The surface we are looking at belongs to a flavin reductase from Thermoprotei. The binder, a minibinder of 83 residues, covered a patch of beta strands and adjoining loops, where a tryptophan and several aliphatic side chains lay alongside charged ones.

Here is the target: MDDHERKELLKKFMRKVAQPVFIVTAKAGESFAGFTASSVTSLSLNPPLFMVGVEKGTNSEKVMREAKSFAISILVEGQEWIARKMAERVPALEKLSSVGYVLINDVPVIKDSQAYVILEKRGIWDIGDHIVVVGEVIDGIVRDFSKPLVYHEREYTTSC

And here is the starting binder: SSSFTFDPDFLKEVASTPLGKKFLEKMLERMKNAPPLKGIRAIKLAITAMVRLFRRAKEGFKSEEEVEEALDEFDEFMEFLSS

A short binder strand paired with the target's backbone around I124, while the binder's third helix lay across target L43, L49 and W125. Every verdict on binding here is a prediction drawn from a modeled interface, with neither structures nor outcomes measured. A script chose the edits and made each mutant from the running best.

We begin with D9Y/T48M. Binder D9, in the first helix, only grazed target K68, and T48, in the third, sat lightly against target L43, S44, P47 and L49. Put simply, the pair was predicted to make this binder stick less tightly. The mutant could not be placed reliably on the target, so there were no new contacts to read. Methionine may have been too long for its niche, though the tyrosine could share the blame.

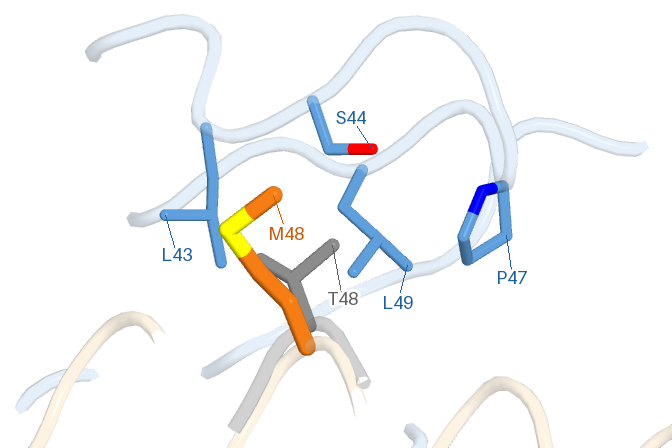
Binder edit T48M beside target L43, S44, P47 and L49, with the old side chain gray, the new one orange and the target's residues blue. Only one of the repeated predictions is pictured each time, with dashes for its possible hydrogen bonds; a bond that most other predictions lack is treated as absent in the text.

Next came F4V/E13Q. F4, on the binder's strand, rested against target G123, I124, W125 and V134, while E13, in the first helix, sat near the like charge of target E120. Relative to the running best, the predicted interaction was weaker. Again, no dependable arrangement emerged. Removing a repulsion should do little harm, so my suspicion falls on the valine, which could hardly cover as much surface as the ring.

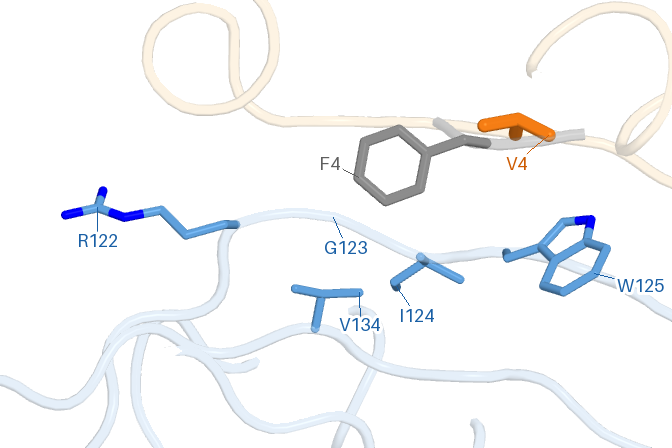
Binder edit F4V with target G123, I124, W125 and V134.

I43R/K44S changed neighbors in the third helix, where binder I43 leaned on target W125 and binder K44 lay against target L43 and M51. The computed verdict on this variant was destabilizing for binding. Its position on the target was uncertain. Plausibly, both edits cost nonpolar contact, one by bringing a charge to the tryptophan and the other by removing lysine's long carbon chain.

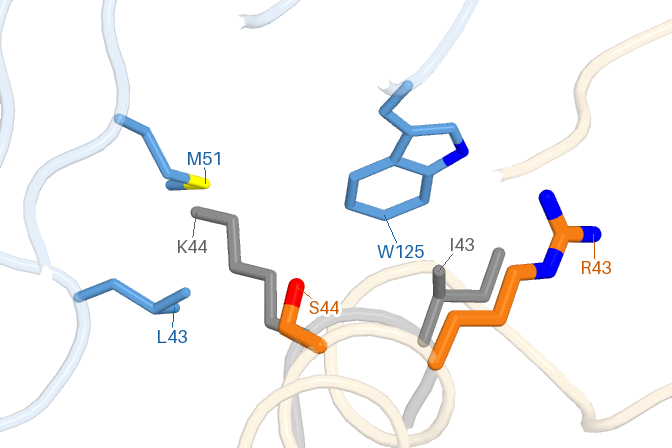
Binder edits I43R/K44S with target L43, M51 and W125.

T48V, still on the starting binder, changed only the threonine that skimmed target L43, S44, P47 and L49. This variant's predicted grip on the target was tighter than before. The valine now nestled against target L43 and S44. Valine has nearly threonine's shape, with a methyl in place of the hydroxyl, so the gain probably came from making a close fit more hydrophobic. This mutant became the running best.

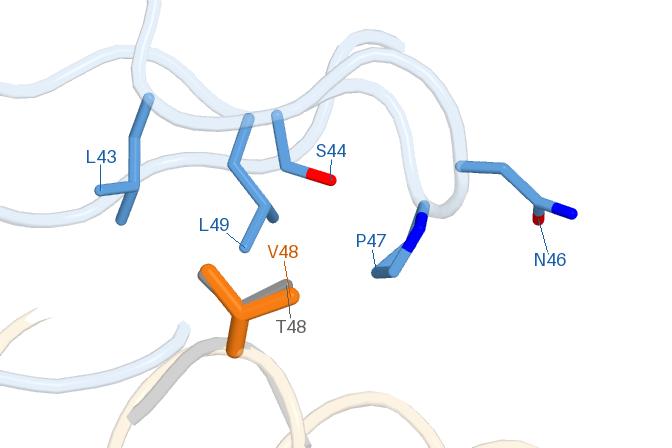
Binder edit T48V among target L43, S44, P47 and L49.

V48A then shortened that same side chain, the one resting on target L43 and S44. Applied to the running best, it was predicted to disfavor binding. Alanine only brushed target S44, P47 and L49. Binder V51 picked up target P47, but binder K44 lost a contact it had by then made with target W125. The niche apparently needed valine's bulk, and valine stayed.

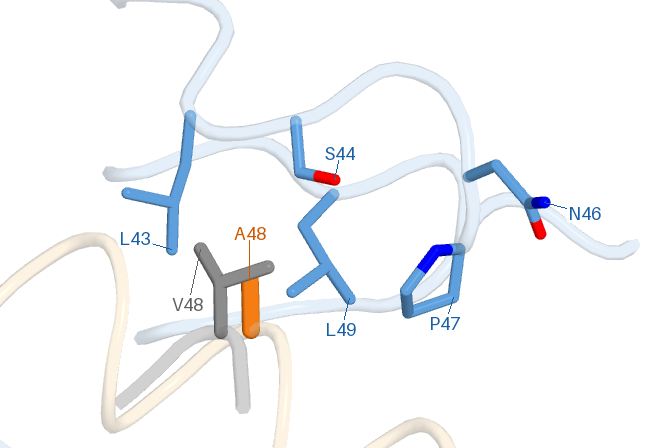
Binder edit V48A among target L43, S44, P47 and L49.

Now consider S3N/L11E. Binder S3, in the loop before the strand, shared a backbone hydrogen bond with target D126, and L11, in the first helix, had no lasting contact with the target. The bottom line was improved binding, as modeled. N3 kept the same bond, E11 found no steady partner, and binder K44 let go of target W125. These contacts did not explain the gain, and neither edit was tested alone. Both were carried forward.

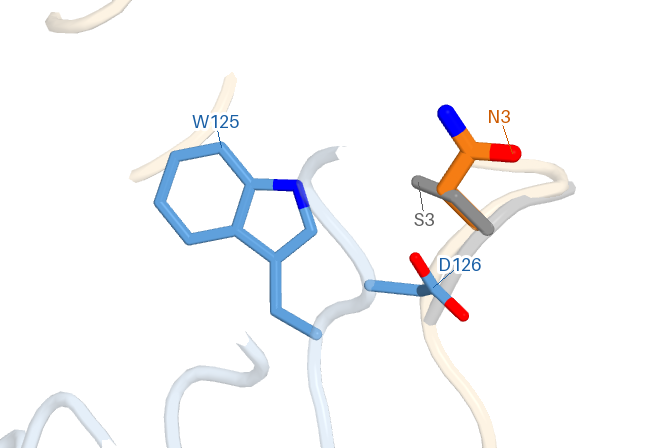
Binder edit S3N beside target W125 and D126.

I40T/I43Y/I47T replaced three isoleucines along the third helix. All had touched target W125, and I47 also reached target V134. Put simply, the edited binder was expected to stick less tightly. Binder T40 fell out of contact, Y43 met target W125 and I127, and T47 touched target L43 and V134 while hydrogen bonding to W125. Binder N3 and L37 gained contacts too, but binder F4 lost target V134 and binder K44 lost target M51. The new interactions seemingly could not repay the loss of a hydrophobic cover around the tryptophan.

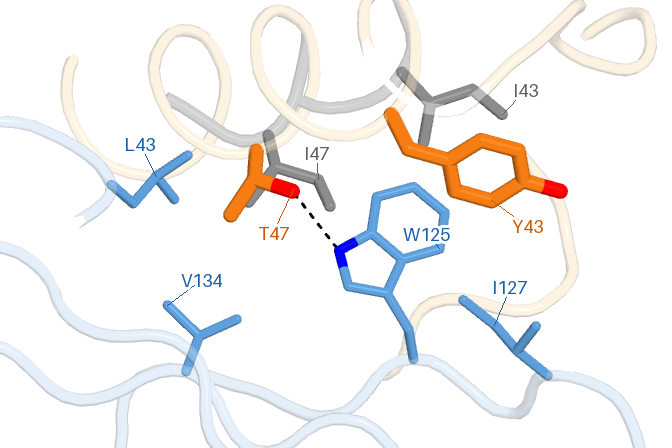
Binder edits I43Y/I47T with target L43, W125, I127 and V134.

V51L altered a third-helix valine that sat against target L49 and R122. Relative to the running best, it made the modeled interaction weaker. Leucine kept both partners. Binder K44 regained target W125, and binder R55 formed a hydrogen bond to target N46 but no longer lay snugly against target E136. Perhaps leucine, which branches farther from the backbone, fitted differently enough to disturb its neighbor.

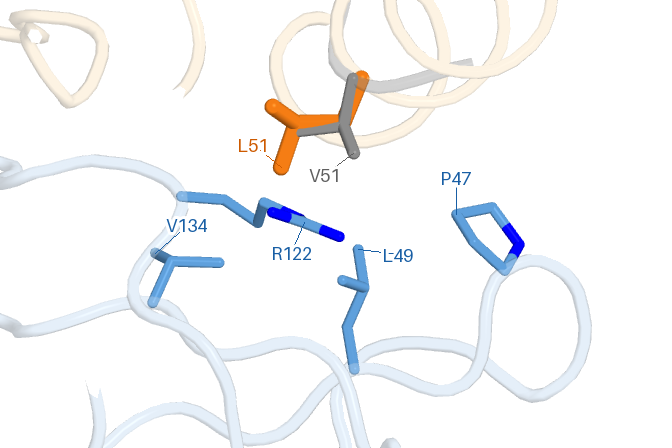
Binder edit V51L with target P47, L49, R122 and V134.

D7E/V51N/R55W involved that valine and two charged residues. Binder D7, in a loop, lay along target K121 and R122, with a salt bridge to the first and a backbone hydrogen bond to the second. Binder R55, in the third helix, touched target P47 and formed a salt bridge with target E136. The predicted verdict was strongly destabilizing for binding. No trustworthy complex came out. A polar group facing target L49 and the loss of the charge facing E136 were both plausible causes.

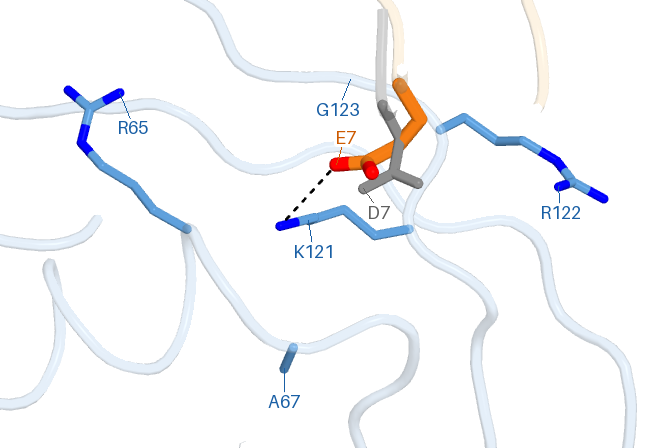
Binder edit D7E near target A67, K121 and R122.

S2L/V51I/R55K revisited two of those sites, V51 against target L49 and R122, and R55 against target P47 and E136. Binder S2, in the opening loop, had no regular partner. This variant's computed grip was tighter than before. L2 stayed free, while I51 and K55 kept their predecessors' partners, including the salt bridge, although K55 came near the positive charge of target R122. Elsewhere, binder D9 gained a salt bridge to target K68. Isoleucine may have added bulk while preserving valine's branching, but the credit could not be divided. All three edits entered the running best.

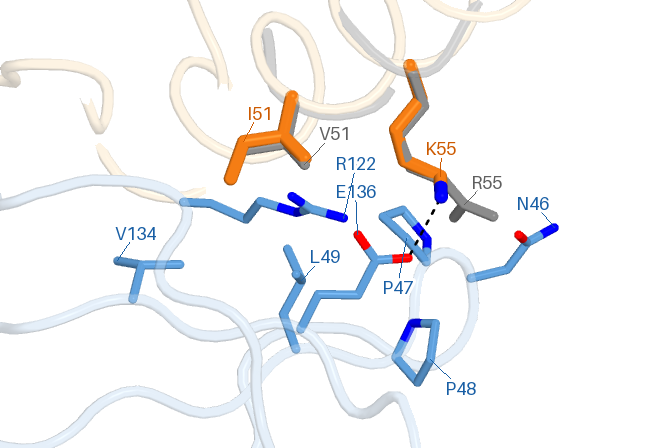
Binder edits V51I/R55K with target P47, L49, R122 and E136.

A42P/I43Q/A49V fell entirely within the third helix. Of the original residues, only I43 consistently met the target, at W125. Applied to the running best, the combination disfavored binding in the prediction. Glutamine still reached the tryptophan, the proline and valine stayed out of the interface, and binder R52 lost its packing against target P47. Proline may have strained the helix, or glutamine may have been a poorer partner for the ring.

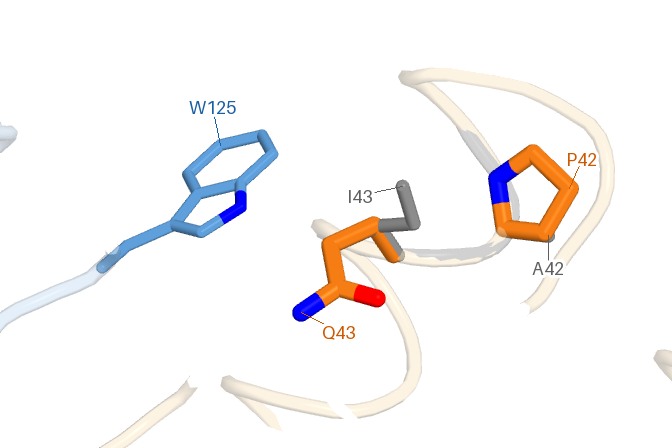
Binder edits A42P/I43Q with target W125.

K44M exchanged just the binder lysine, which now lay across target L43, M51 and W125. The bottom line was much poorer predicted binding. Methionine held on to target L43 and M51 but not W125, and binder R52 again slipped off target P47. Notice that hydrophobic surroundings did not guarantee a welcome for a more hydrophobic residue. Lysine's reach or its charged tip probably mattered, although it had shown no salt bridge to the target.

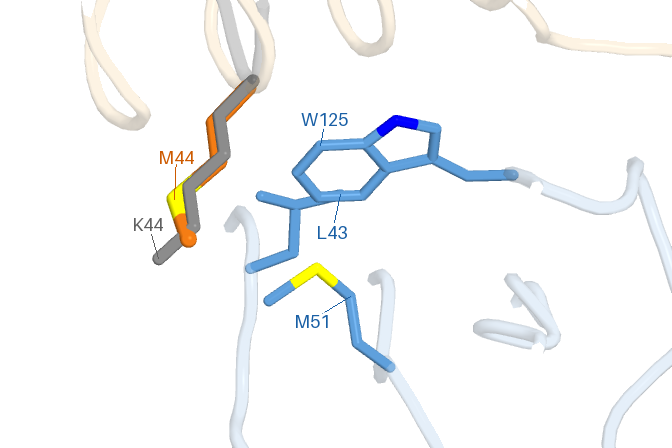
Binder edit K44M with target L43, M51 and W125.

D7E/F10I/I51P changed three binder residues that all touched target R122, with F10 doing so from the first helix. D7 also paired with target K121, and I51 met target L49. Put simply, this binder was predicted to stick far less tightly. It found no well-defined place on the target. Proline within a helix removes a backbone hydrogen bond, which made it a natural suspect, though the other edits may have contributed.

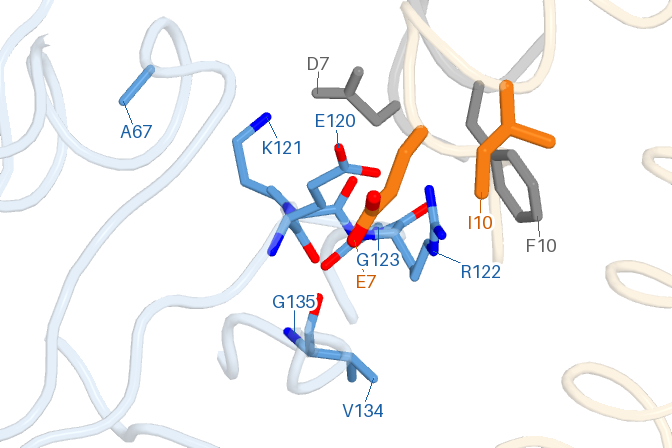
Binder edits D7E/F10I, laid onto the earlier design's pose, near target E120, K121 and R122.

D7E/I43F/I51L again changed the binder residues facing target K121, R122 and L49, this time together with the isoleucine on target W125. Relative to the running best, the computed interaction was far weaker. Each new side chain kept the old partners, yet binder I47 lost target W125, and binder V48 lost target L43 and S44. My inference is that larger or differently shaped side chains propped the helix away from the surface, at their neighbors' expense.

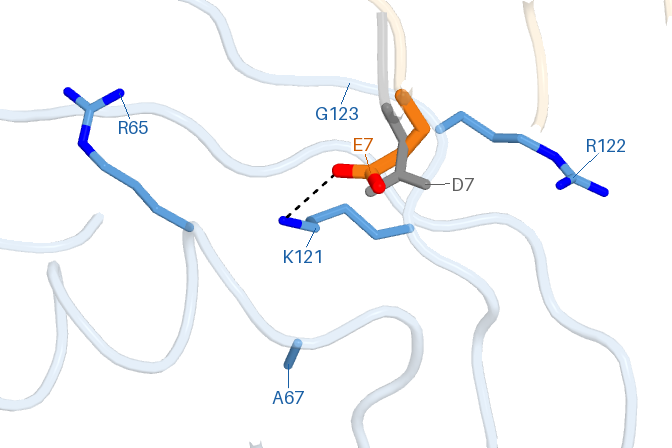
Binder edit D7E with target K121, R122 and G123.

D9A/I43Q/K44A replaced the aspartate paired with target K68, the isoleucine on target W125, and the lysine spanning target L43, M51 and W125. The modeled verdict was strongly destabilizing for binding. Q43 stayed against the tryptophan, but A9 scarcely reached target K68, and A44 made only glancing contact with target L43 and W125. Losing the lysine was a likely cause, given what K44M had done alone.

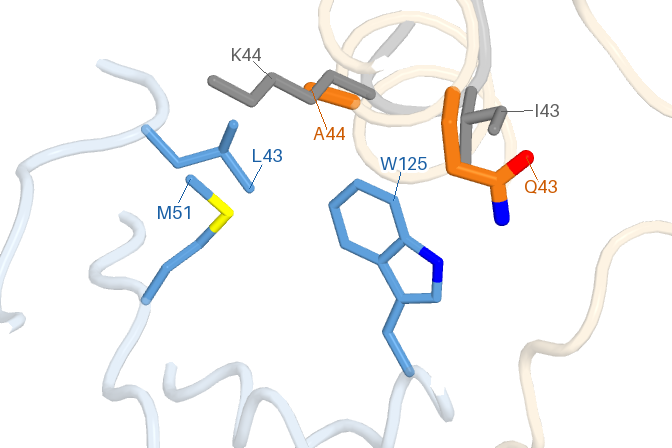
Binder edits I43Q/K44A with target L43, M51 and W125.

F80E took us to the binder's fourth helix, where the phenylalanine had no persistent contact with the target. This variant's predicted grip was about as tight as before. Glutamate did not engage the target either, although binder N3 gained a hydrogen bond to the backbone of target D126. The site was probably too remote to matter much, and the edit was not kept.

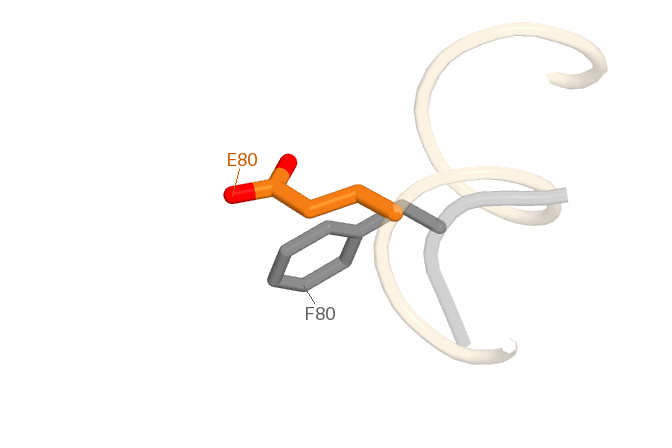
Binder edit F80E, with no target residue close enough to draw.

E76D shortened another fourth-helix residue that lay outside the interface. Applied to the running best, it was essentially binding-neutral in the prediction. Aspartate kept the charge and likewise stayed clear of the target, which presumably left little to change. The running best stood.

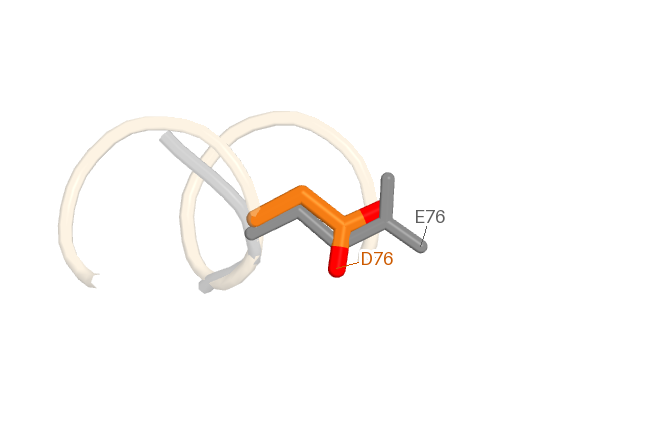
Binder edit E76D, with no target residue near enough to show.

D9A/E59D changed the binder aspartate that formed a salt bridge with target K68, along with a third-helix glutamate that had no stable target partner. The bottom line was that predicted binding was about unaffected. A9 still touched K68, without the charge pairing, and D59 remained uninvolved. That salt bridge was apparently worth little, as is common where water competes for the charges. Neither edit was carried forward.

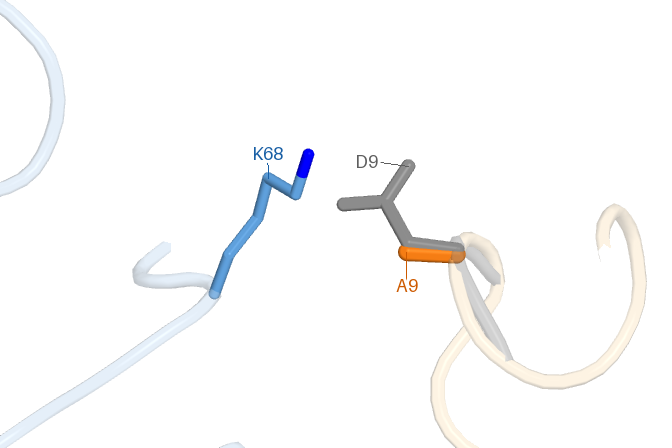
Binder edit D9A beside target K68.

The best design overall therefore carried S2L/S3N/L11E/T48V/V51I/R55K. It was predicted to bind far better than the starting binder, with a confidently modeled interface.

Here is its sequence: SLNFTFDPDFEKEVASTPLGKKFLEKMLERMKNAPPLKGIRAIKLAIVAMIRLFKRAKEGFKSEEEVEEALDEFDEFMEFLSS

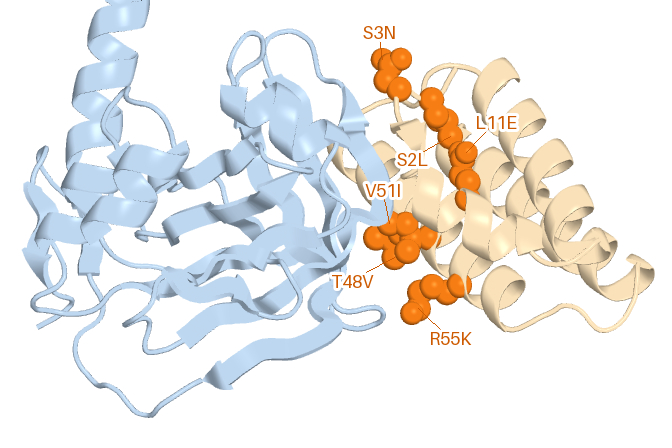
The whole final complex, with the target pale blue, the binder pale orange and the side chains that differ from the start as orange spheres.

So what did this target want from a binder? The predictions favored a design that held the target's strand through backbone hydrogen bonds, from binder positions 3, 5 and 7 to target D126, I124 and R122. Beside those bonds sat an aromatic ring at binder position 4 and an aspartate at 7, paired with target K121. Around target W125, they favored isoleucines at binder positions 40, 43 and 47, though these were only tested in combinations, and lysine at 44, which methionine could not replace.

Farther along the helix, they favored compact, beta-branched hydrophobic residues: valine at binder position 48 against target L43 and S44, and isoleucine or valine at 51 against target L49 and R122. Every running best also kept a positive charge at binder position 55, facing target E136. The charge at binder position 9 and the two fourth-helix sites seemed to matter little. The changes to avoid, on these predictions, were shrinking binder residues 4, 44 or 48, putting leucine at 51 and, less certainly, placing proline in the third helix or polar or oversized side chains at its hydrophobic contact positions.